# A minibinder along the strands of a DUF4402 protein

The surface this binder covers is a long, mostly beta-stranded face of a DUF4402 domain-containing protein from an unclassified Prosthecochloris. The binder, 74 residues long, lays an extended strand between target strands, pairing backbone to backbone on both sides. A loop continues from that strand, and a long helix runs back alongside it.

Target sequence: MIQKKLIAGIGAAAILAFGGNAFAATSSASATATIQSQMAVTKVTGKDLRFGGFIAGTSGDTVVRIDPNQADAASRTIVSGDATPLGEAVYAFGPAEFTVSGTVGSGFTFSVDESSINITSSANTMTVSDFTVSSSSGTIADGGSSVKVGGNLTISSGQADGSYSGIFNVTANYN

Starting binder: QEEEEEQQQDPNQSTTTLRGAAAVIPIFSPNSTEEEKKALEEEAKRLEEMMEELDRENEEQQREQQEEARRRRQ

A model of the two together, with the target as the first chain:
């Protein structure tokens, strides 16, 4: 790909005219209006969307939620179902955390691209859905702005043993 | 014509997408033996290590992209 838009200049145009070379002046005004740092999103190391570990239930589905607005230890709720959560100190849980960086003071938006994903272990799957973000918009702070992502996990009764993972995409834009 | 084609400009400069991961590590069945639980715990540790390595790879790729963007300015 490449970067940057353009325009340049001159608006305009063409080639020639400095008396009509307002082309350059017009172009310069446009060009200076686009001074922004390149936006970056980074994920905080170790802060994937983590549901922890479970013993599968025996009676219907279990729904587990990670709330992006709570600290890790307070973020998980068993909304329904009878899967048994495993020890919090051993099997980490918490929202994913991202840092949005760019021009300090500029507005941004942040979203998860998918409405749901499958997470897999071998041929077995579960669904992660109802993604939520701690802020869908904000202002870039010095040092970057934190946005956290939570969601719901559905564990079937008798879910197959294994460790499950899957990828989701987040997108940030200046606004 | 003195302006270099920067064209750029580009809505992509203002948009960035990044991959995150979601995980459950691990699921045990209610009937697992101790040997099966130990094997699953070891598998879970390996998956966690792989996810940490993916984080490092993503960070390095982002640094390389930023460095390359700077070098393109002559």
């Amino acid at each position: 790909m490449i970067q940057k838009k353009l325009i340049a200049g001159i608006g305009a145009a063409a080639i020639l005219a400095f008396g009509g070379n307002a082309f350059a002046a017009t172009s310069s005004a446009s060009a200076t209006a686009t001074i922004q740092s390149q936006m970056a999103v980074t994920k905080v190391t170790g802060k994937d969307l983590r549901f922890g570990g479970f013993i599968a239930g025996t009676s219907g589905d279990t729904v587990v939620r990670i709330d992006p607005n709570q600290a890790d230890a307070a973020s998980r709720t068993i909304v329904s179902g009878d899967a048994t959560p495993l020890g919090e100190a051993v099997y980490a849980f918490g929202p994913a955390e991202f840092t949005v960086s760019g021009t300090v003071g500029s507005g941004f938006t942040f979203s998860v691209d998918e409405s749901s994903i499958n997470i897999t272990s071998s041929a077995n799957t579960m669904t992660v859905s109802d993604f939520t973000v701690s802020s869908s918009s904000g202002t870039i702070a010095d040092g970057g702005s934190s946005v956290k992502v939570g969601g719901n996990l559905t564990i079937s009764s008798g879910q197959a043993d294994g460790s499950y993972s899957g990828i989701f995409n987040v997108t940030a834009n200046y606004n | 014509q003195e302006e270099e084609e920067e064209q750029q400009q580009d809505p992509n400069q203002s948009t960035t997408t990044l991959r995150g991961a979601a995980a459950v590590i691990p699921i045990f069945s209610p009937n697992s033996t101790e040997e099966e639980k130990k094997a699953l715990e070891e598998e879970a540790k390996r998956l966690e290590e792989m996810m940490e390595e993916l984080d490092r790879e993503n960070e390095e790729q982002q640094r390389e992209q930023q460095e390359e963007a700077r070098r393109r300015r002559q």

All the structures and binding effects here are predicted by computation, and none has been measured in a laboratory. Each round makes substitutions in the baseline, the best design so far, and is judged against it.

## 1. Positions 13 and 14

Introduced into the starting binder, valine in place of Gln13 and glycine in place of Ser14 produce a predicted gain in binding. Both sit in the loop leading into the strand. Gln13 only grazes the target's Lys5, Gln38 and Met39, and valine is similarly peripheral, brushing target Gln36 and Tyr174. Glycine gives up serine's packing against Tyr174 but keeps the backbone hydrogen bond, while binder Gln66 settles against target Gln38.

Glycine's flexibility may ease the entry into the strand, though the two effects cannot be separated. The pair becomes part of the baseline.

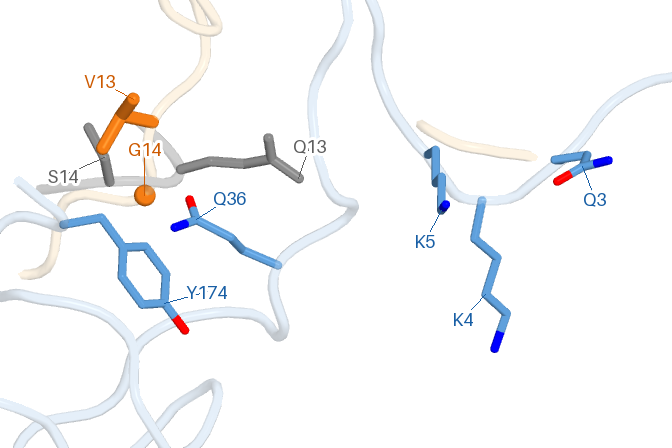
Valine in place of Gln13 and glycine in place of Ser14 near target Gln36 and Tyr174, with old side chains in gray, new ones in orange and target residues in blue. Only one of the repeated predictions is pictured each time, with dashes for its possible hydrogen bonds; only those that persist from model to model count as bonds in the text.

## 2. Positions 4 and 21

With arginine in place of Glu4 and leucine in place of Ala21, predicted binding worsens. Position 4, in the first helix, makes no lasting target contact with either charge. In the strand, Ala21 touches target Asp48 and pairs with the backbone of Leu49. Leucine keeps both and reaches target Ser165 and Ile167, while binder Gln66 loses its contact with Gln38.

The larger side chain may crowd a partly polar spot, although the arginine could also contribute. Neither is kept.

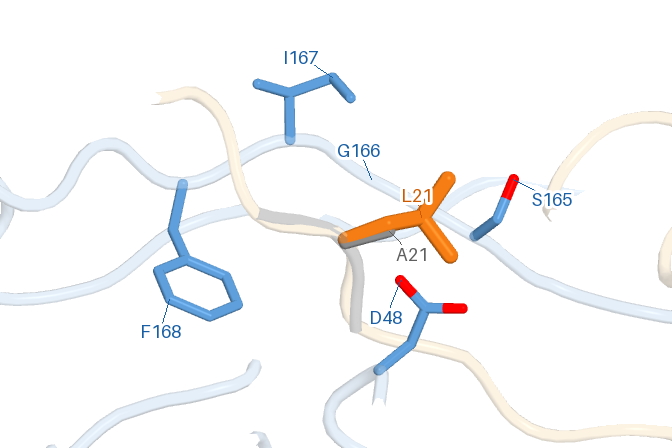
Leucine in place of Ala21, with target Asp48, Ser165 and Ile167.

## 3. Position 14

Tyrosine in place of Gly14, when placed in the baseline, leaves predicted binding about where it was. The backbone hydrogen bond to target Tyr174 persists, and the new ring lies against that residue and Gln36. Serine, glycine and tyrosine all make this bond, so the main chain probably matters most here. Glycine stays.

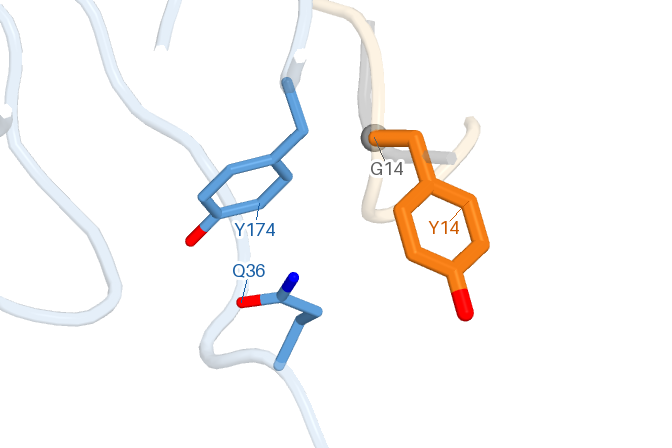
Tyrosine in place of Gly14, with target Gln36 and Tyr174.

## 4. Positions 20 and 51

Introduced together, alanine in place of Gly20 and aspartate in place of Met51 produce a large loss in predicted binding. Gly20 pairs with the backbone of target Phe168, and alanine retains that bond while pressing a methyl group against Phe168 and Phe98. In the long helix, Met51 rests against target Asp48. Aspartate forms a salt bridge with target Lys43 but puts its negative charge beside Asp48.

Either crowding beneath the strand or charge repulsion could account for the loss. Both substitutions are dropped.

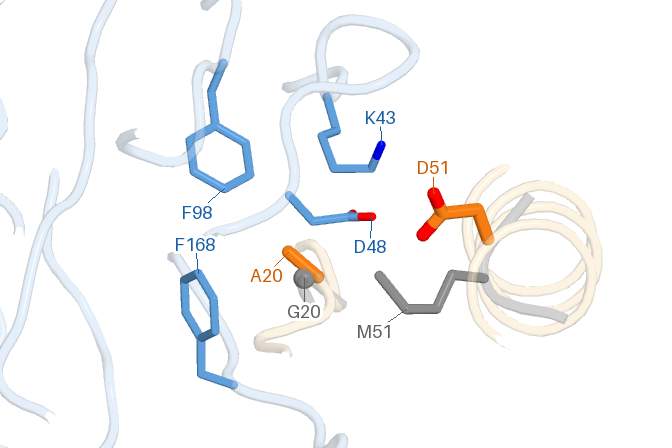
Alanine in place of Gly20 and aspartate in place of Met51, with target Lys43, Asp48, Phe98 and Phe168.

## 5. Positions 22 and 29

With glutamate in place of Ala22 and lysine in place of Ser29, predicted binding worsens sharply, and the binder can no longer be placed with confidence. In the baseline, Ala22 points from the strand toward target Leu49 and Phe168, while Ser29, in the following loop, hydrogen-bonds through its backbone to target Asp161.

Burying a carboxylate among hydrophobic side chains is costly, so I suspect the glutamate, but there is no reliable structure to check. The baseline stands.

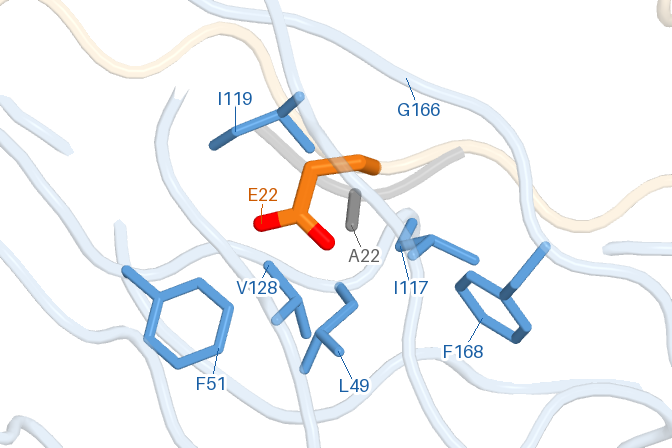
Glutamate in place of Ala22, with target Leu49, Phe51, Ile117, Ile119 and Phe168.

## 6. Positions 6 and 30

Histidine in place of Glu6 and threonine in place of Pro30, when placed in the baseline, shift predicted binding unfavorably. Glu6, in the first helix, just brushes target Ser30, and histidine finds no stable partner. Pro30 lightly touches target Ile55 and Ala56, whereas threonine grazes only Ile55. Binder Met51 also leaves target Asp48.

These small changes explain little, though losing proline may loosen the loop. Neither is retained.

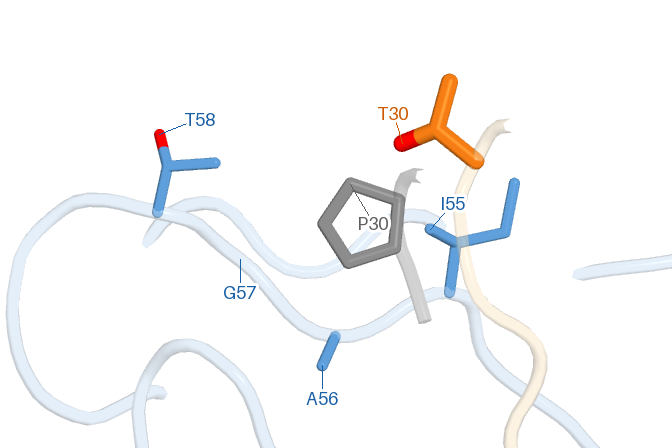
Threonine in place of Pro30, with target Ile55, Ala56 and Thr58.

## 7. Position 47

Introduced into the baseline, isoleucine in place of Leu47 produces no net change in predicted binding. From the long helix, leucine covers target Ser163 and Ser165. Isoleucine, branched closer to the backbone, touches only Ser163, while binder Glu43 gains a hydrogen bond to target Ser121. The changes may offset each other, and leucine remains.

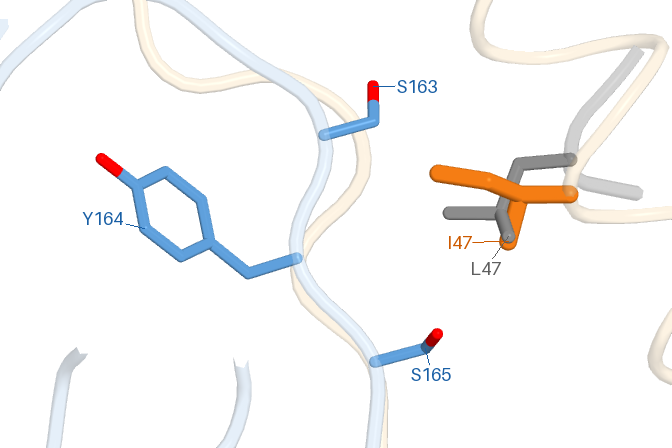
Isoleucine in place of Leu47, with target Ser163, Tyr164 and Ser165.

## 8. Position 43

With glutamine in place of Glu43, predicted binding holds. This helix glutamate skims target Ser121, Gly162 and Ser163, and the neutral amide makes a hydrogen bond to Ser121. Further along, binder Gln62 bonds to the backbone of target Val41, and binder Ala69 meets target Gln38. Such polar contacts probably just replace ones with water. The substitution is not adopted.

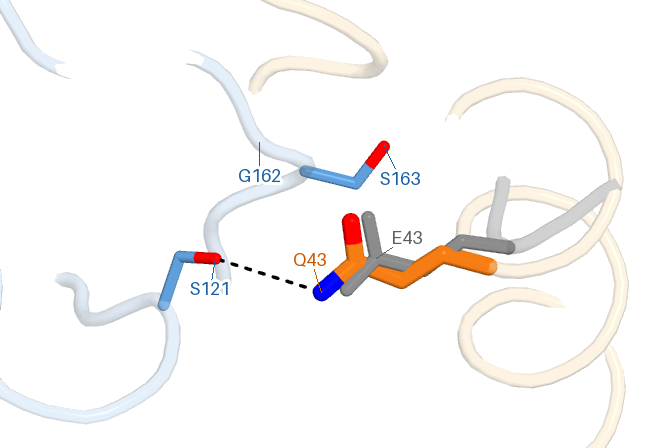
Glutamine in place of Glu43, with target Ser121, Gly162 and Ser163.

## 9. Positions 8 and 24

Histidine in place of Gln8 and tryptophan in place of Val24, when placed in the baseline, shift predicted binding very unfavorably and leave no trustworthy model of the complex. Gln8 is a loop residue with no consistent target contact. Val24, at the end of the strand, is enclosed by target Phe51, Ile119, Met126 and Leu153.

The likeliest reading is that an indole cannot fit a pocket suited to valine, although it is not tested alone. Both are discarded.

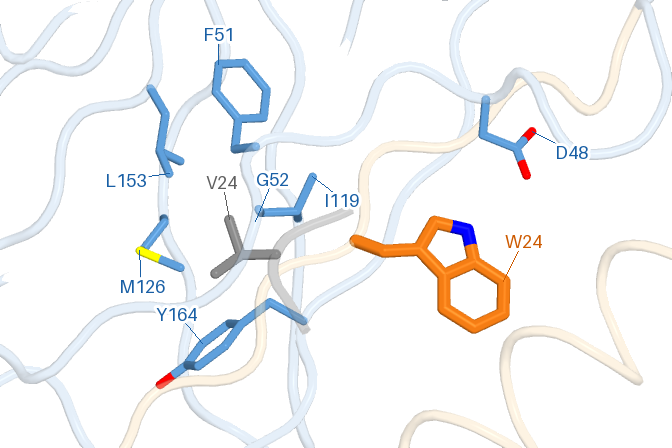
Tryptophan in place of Val24, with target Phe51, Ile119, Met126 and Leu153.

## 10. Positions 10 and 28

Introduced into the baseline, lysine in place of Asp10 and methionine in place of Phe28 produce a gain in predicted binding. Neither residue at loop position 10 holds a target contact. Methionine keeps phenylalanine's packing against target Leu86 and its backbone bond to Phe54, but not the one to Ala56. Next door, binder Ile27 gains contact with target Ala160 and Asp161. Binder Glu43 bonds to target Ser121, and binder Met51 loses contact with target Asp48.

A flexible methionine may let the loop seat better, but the charge reversal could matter too. Both are carried forward.

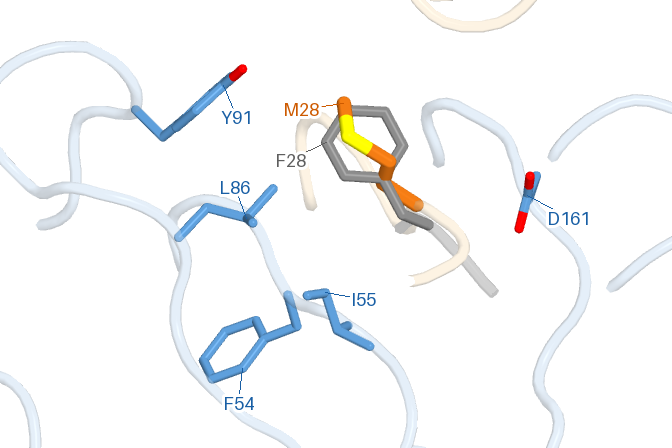
Methionine in place of Phe28, with target Phe54, Leu86 and Asp161.

## 11. Position 23

With tyrosine in place of Ala23, predicted binding worsens. This strand alanine pairs with the backbones of target Leu49 and Phe51 and touches Ser165. Tyrosine preserves all that and extends to target Asp48 and Arg50, but binder Leu47 loses target Ser163. The ring may be nudging the binder's own helix aside. Alanine is kept.

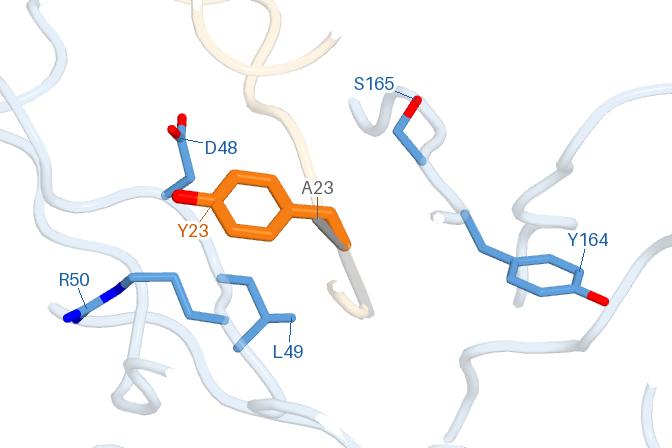
Tyrosine in place of Ala23, with target Asp48, Arg50 and Ser165.

## 12. Position 23 again

Phenylalanine in place of Ala23, when placed in the baseline, shifts predicted binding strongly for the worse. The backbone pairing survives, and the ring meets target Asp48 and Ser165, though not Arg50. Binder Leu40, in the helix, comes away from target Asp161.

Both aromatics thus cost a helix contact, which suggests that bulk is the problem. Tyrosine's hydroxyl may soften the penalty in these polar surroundings. Alanine stays again.

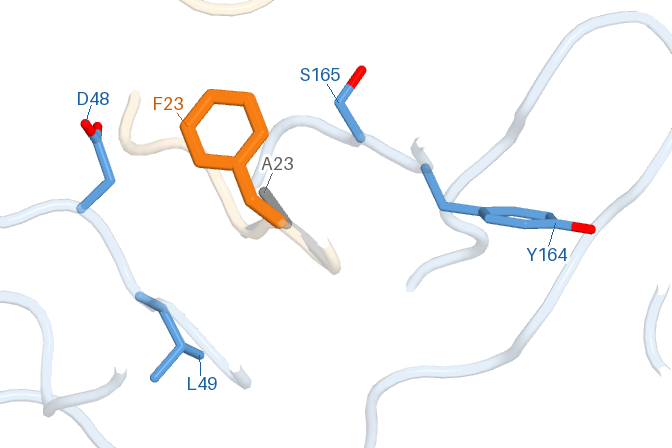
Phenylalanine in place of Ala23, with target Asp48, Leu49 and Ser165.

## 13. Position 27

Introduced alone, histidine in place of Ile27 produces a large predicted loss in binding, and no dependable binding arrangement emerges. From the loop, isoleucine nestles among target Met126, Ile155 and Tyr164, bordered by Gln159, Ala160 and Asp161. Its backbone pairs with target Gly162.

A flat, polar imidazole presumably cannot replace a branched hydrocarbon in this pocket, and here no second substitution clouds the result. Isoleucine remains.

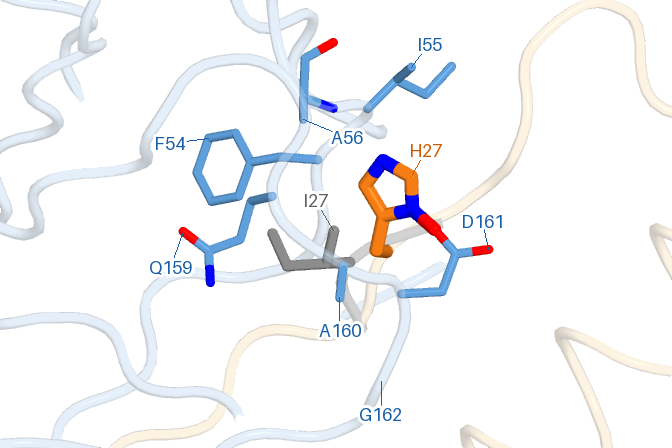
Histidine in place of Ile27, with target Phe54, Gln159, Ala160 and Asp161.

## 14. Positions 26 and 55

With tyrosine in place of Pro26 and alanine in place of Asp55, predicted binding holds. The loop proline lies against target Leu86 and Tyr91. Tyrosine trades Leu86 for target Ser163, and adds a backbone bond to Gly52 alongside the existing one to Phe54. In the helix, alanine gives up the salt bridge to target Lys43 but also removes a like charge near Asp48.

The strand adjusts too, with binder Ala21 taking over the pairing with target Phe168 from Gly20. Gains and losses may cancel, and the baseline is unchanged.

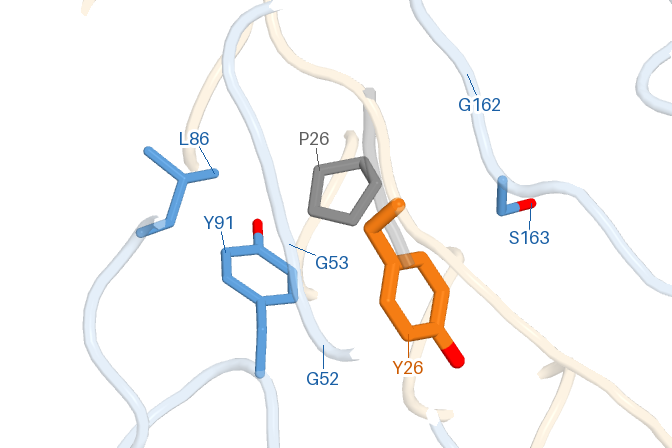
Tyrosine in place of Pro26, with target Gly52, Leu86, Tyr91 and Ser163.

## 15. Position 47 again

Isoleucine in place of Leu47, when placed in the present baseline, shifts predicted binding favorably. As in round 7, it keeps target Ser163 and releases Ser165, and this time binder Ala23 also loses contact with Ser165.

The contacts do not explain the gain. The baseline now has Lys10 and Met28, so the effect may depend on that background. Isoleucine is carried forward.

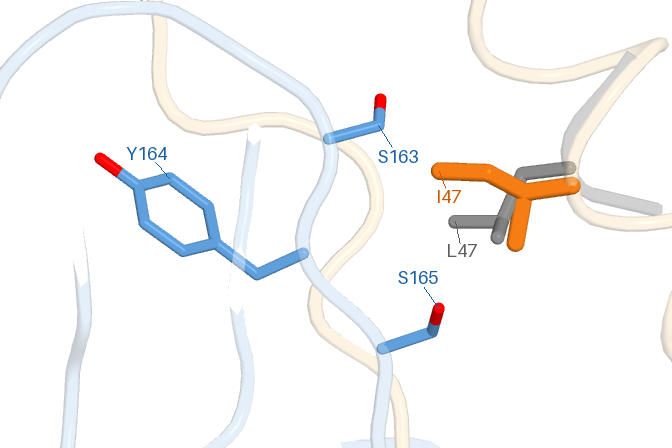
Isoleucine in place of Leu47, beside target Ser163 and Ser165.

## 16. Positions 28 and 30

Introduced together, tyrosine in place of Met28 and phenylalanine in place of Pro30 produce a loss in predicted binding. Tyrosine keeps target Leu86 and restores the backbone bond to Ala56, while phenylalanine contacts target Thr58 instead of proline's partner, Ile55. Binder Val24 gains target Tyr164 but loses Phe51 and Ile119, and binder Ile27 loses target Ala160. Binder Glu36 also approaches the like charge of target Asp161.

The two rings appear to unsettle the neighboring hydrophobic anchors. Neither is kept.

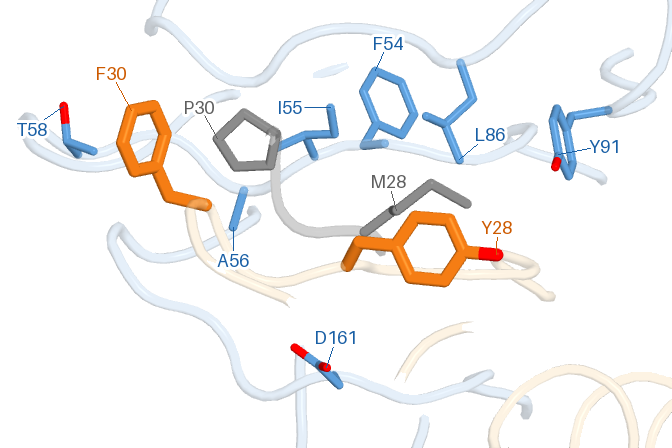
Tyrosine in place of Met28 and phenylalanine in place of Pro30, with target Ile55, Ala56, Thr58 and Leu86.

## The best design

The best design comes from round 15 and carries Lys10, Val13, Gly14, Met28 and Ile47. It is predicted to bind far better than the starting binder, with a confidently modelled interface.

Final binder: QEEEEEQQQKPNVGTTTLRGAAAVIPIMSPNSTEEEKKALEEEAKRIEEMMEELDRENEEQQREQQEEARRRRQ

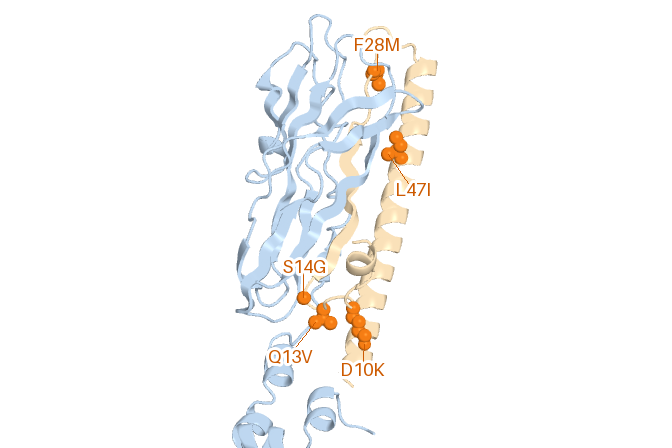
The final complex, with the target in pale blue, the binder in pale orange and side chains that differ from the start as orange spheres.

## What this target wants

The predictions favor a binder whose residues 14 to 28 follow the target's strands, held by extensive backbone pairing. Binder Thr16 and Leu18 cover the patch around target Val41, though neither is varied here. Ala22, Val24 and Ile27 supply compact hydrophobic side chains for the groove lined by target Leu49, Phe51, Met126, Ile155 and Phe168. Charge, excess bulk or polarity at these anchors accompanies the most disruptive predictions, with the cleanest evidence at position 27.

The models prefer alanine to aromatics at binder position 23 and, less certainly, small residues at 20 and 21. They also lean toward methionine at 28, proline at 30 and, in the final background, isoleucine at 47, while positions 14 and 43 tolerate the alternatives tried. Be wary of adding acids near target Asp48, and of enlarging side chains merely to reach more surface, since extra contacts repeatedly bring no predicted gain.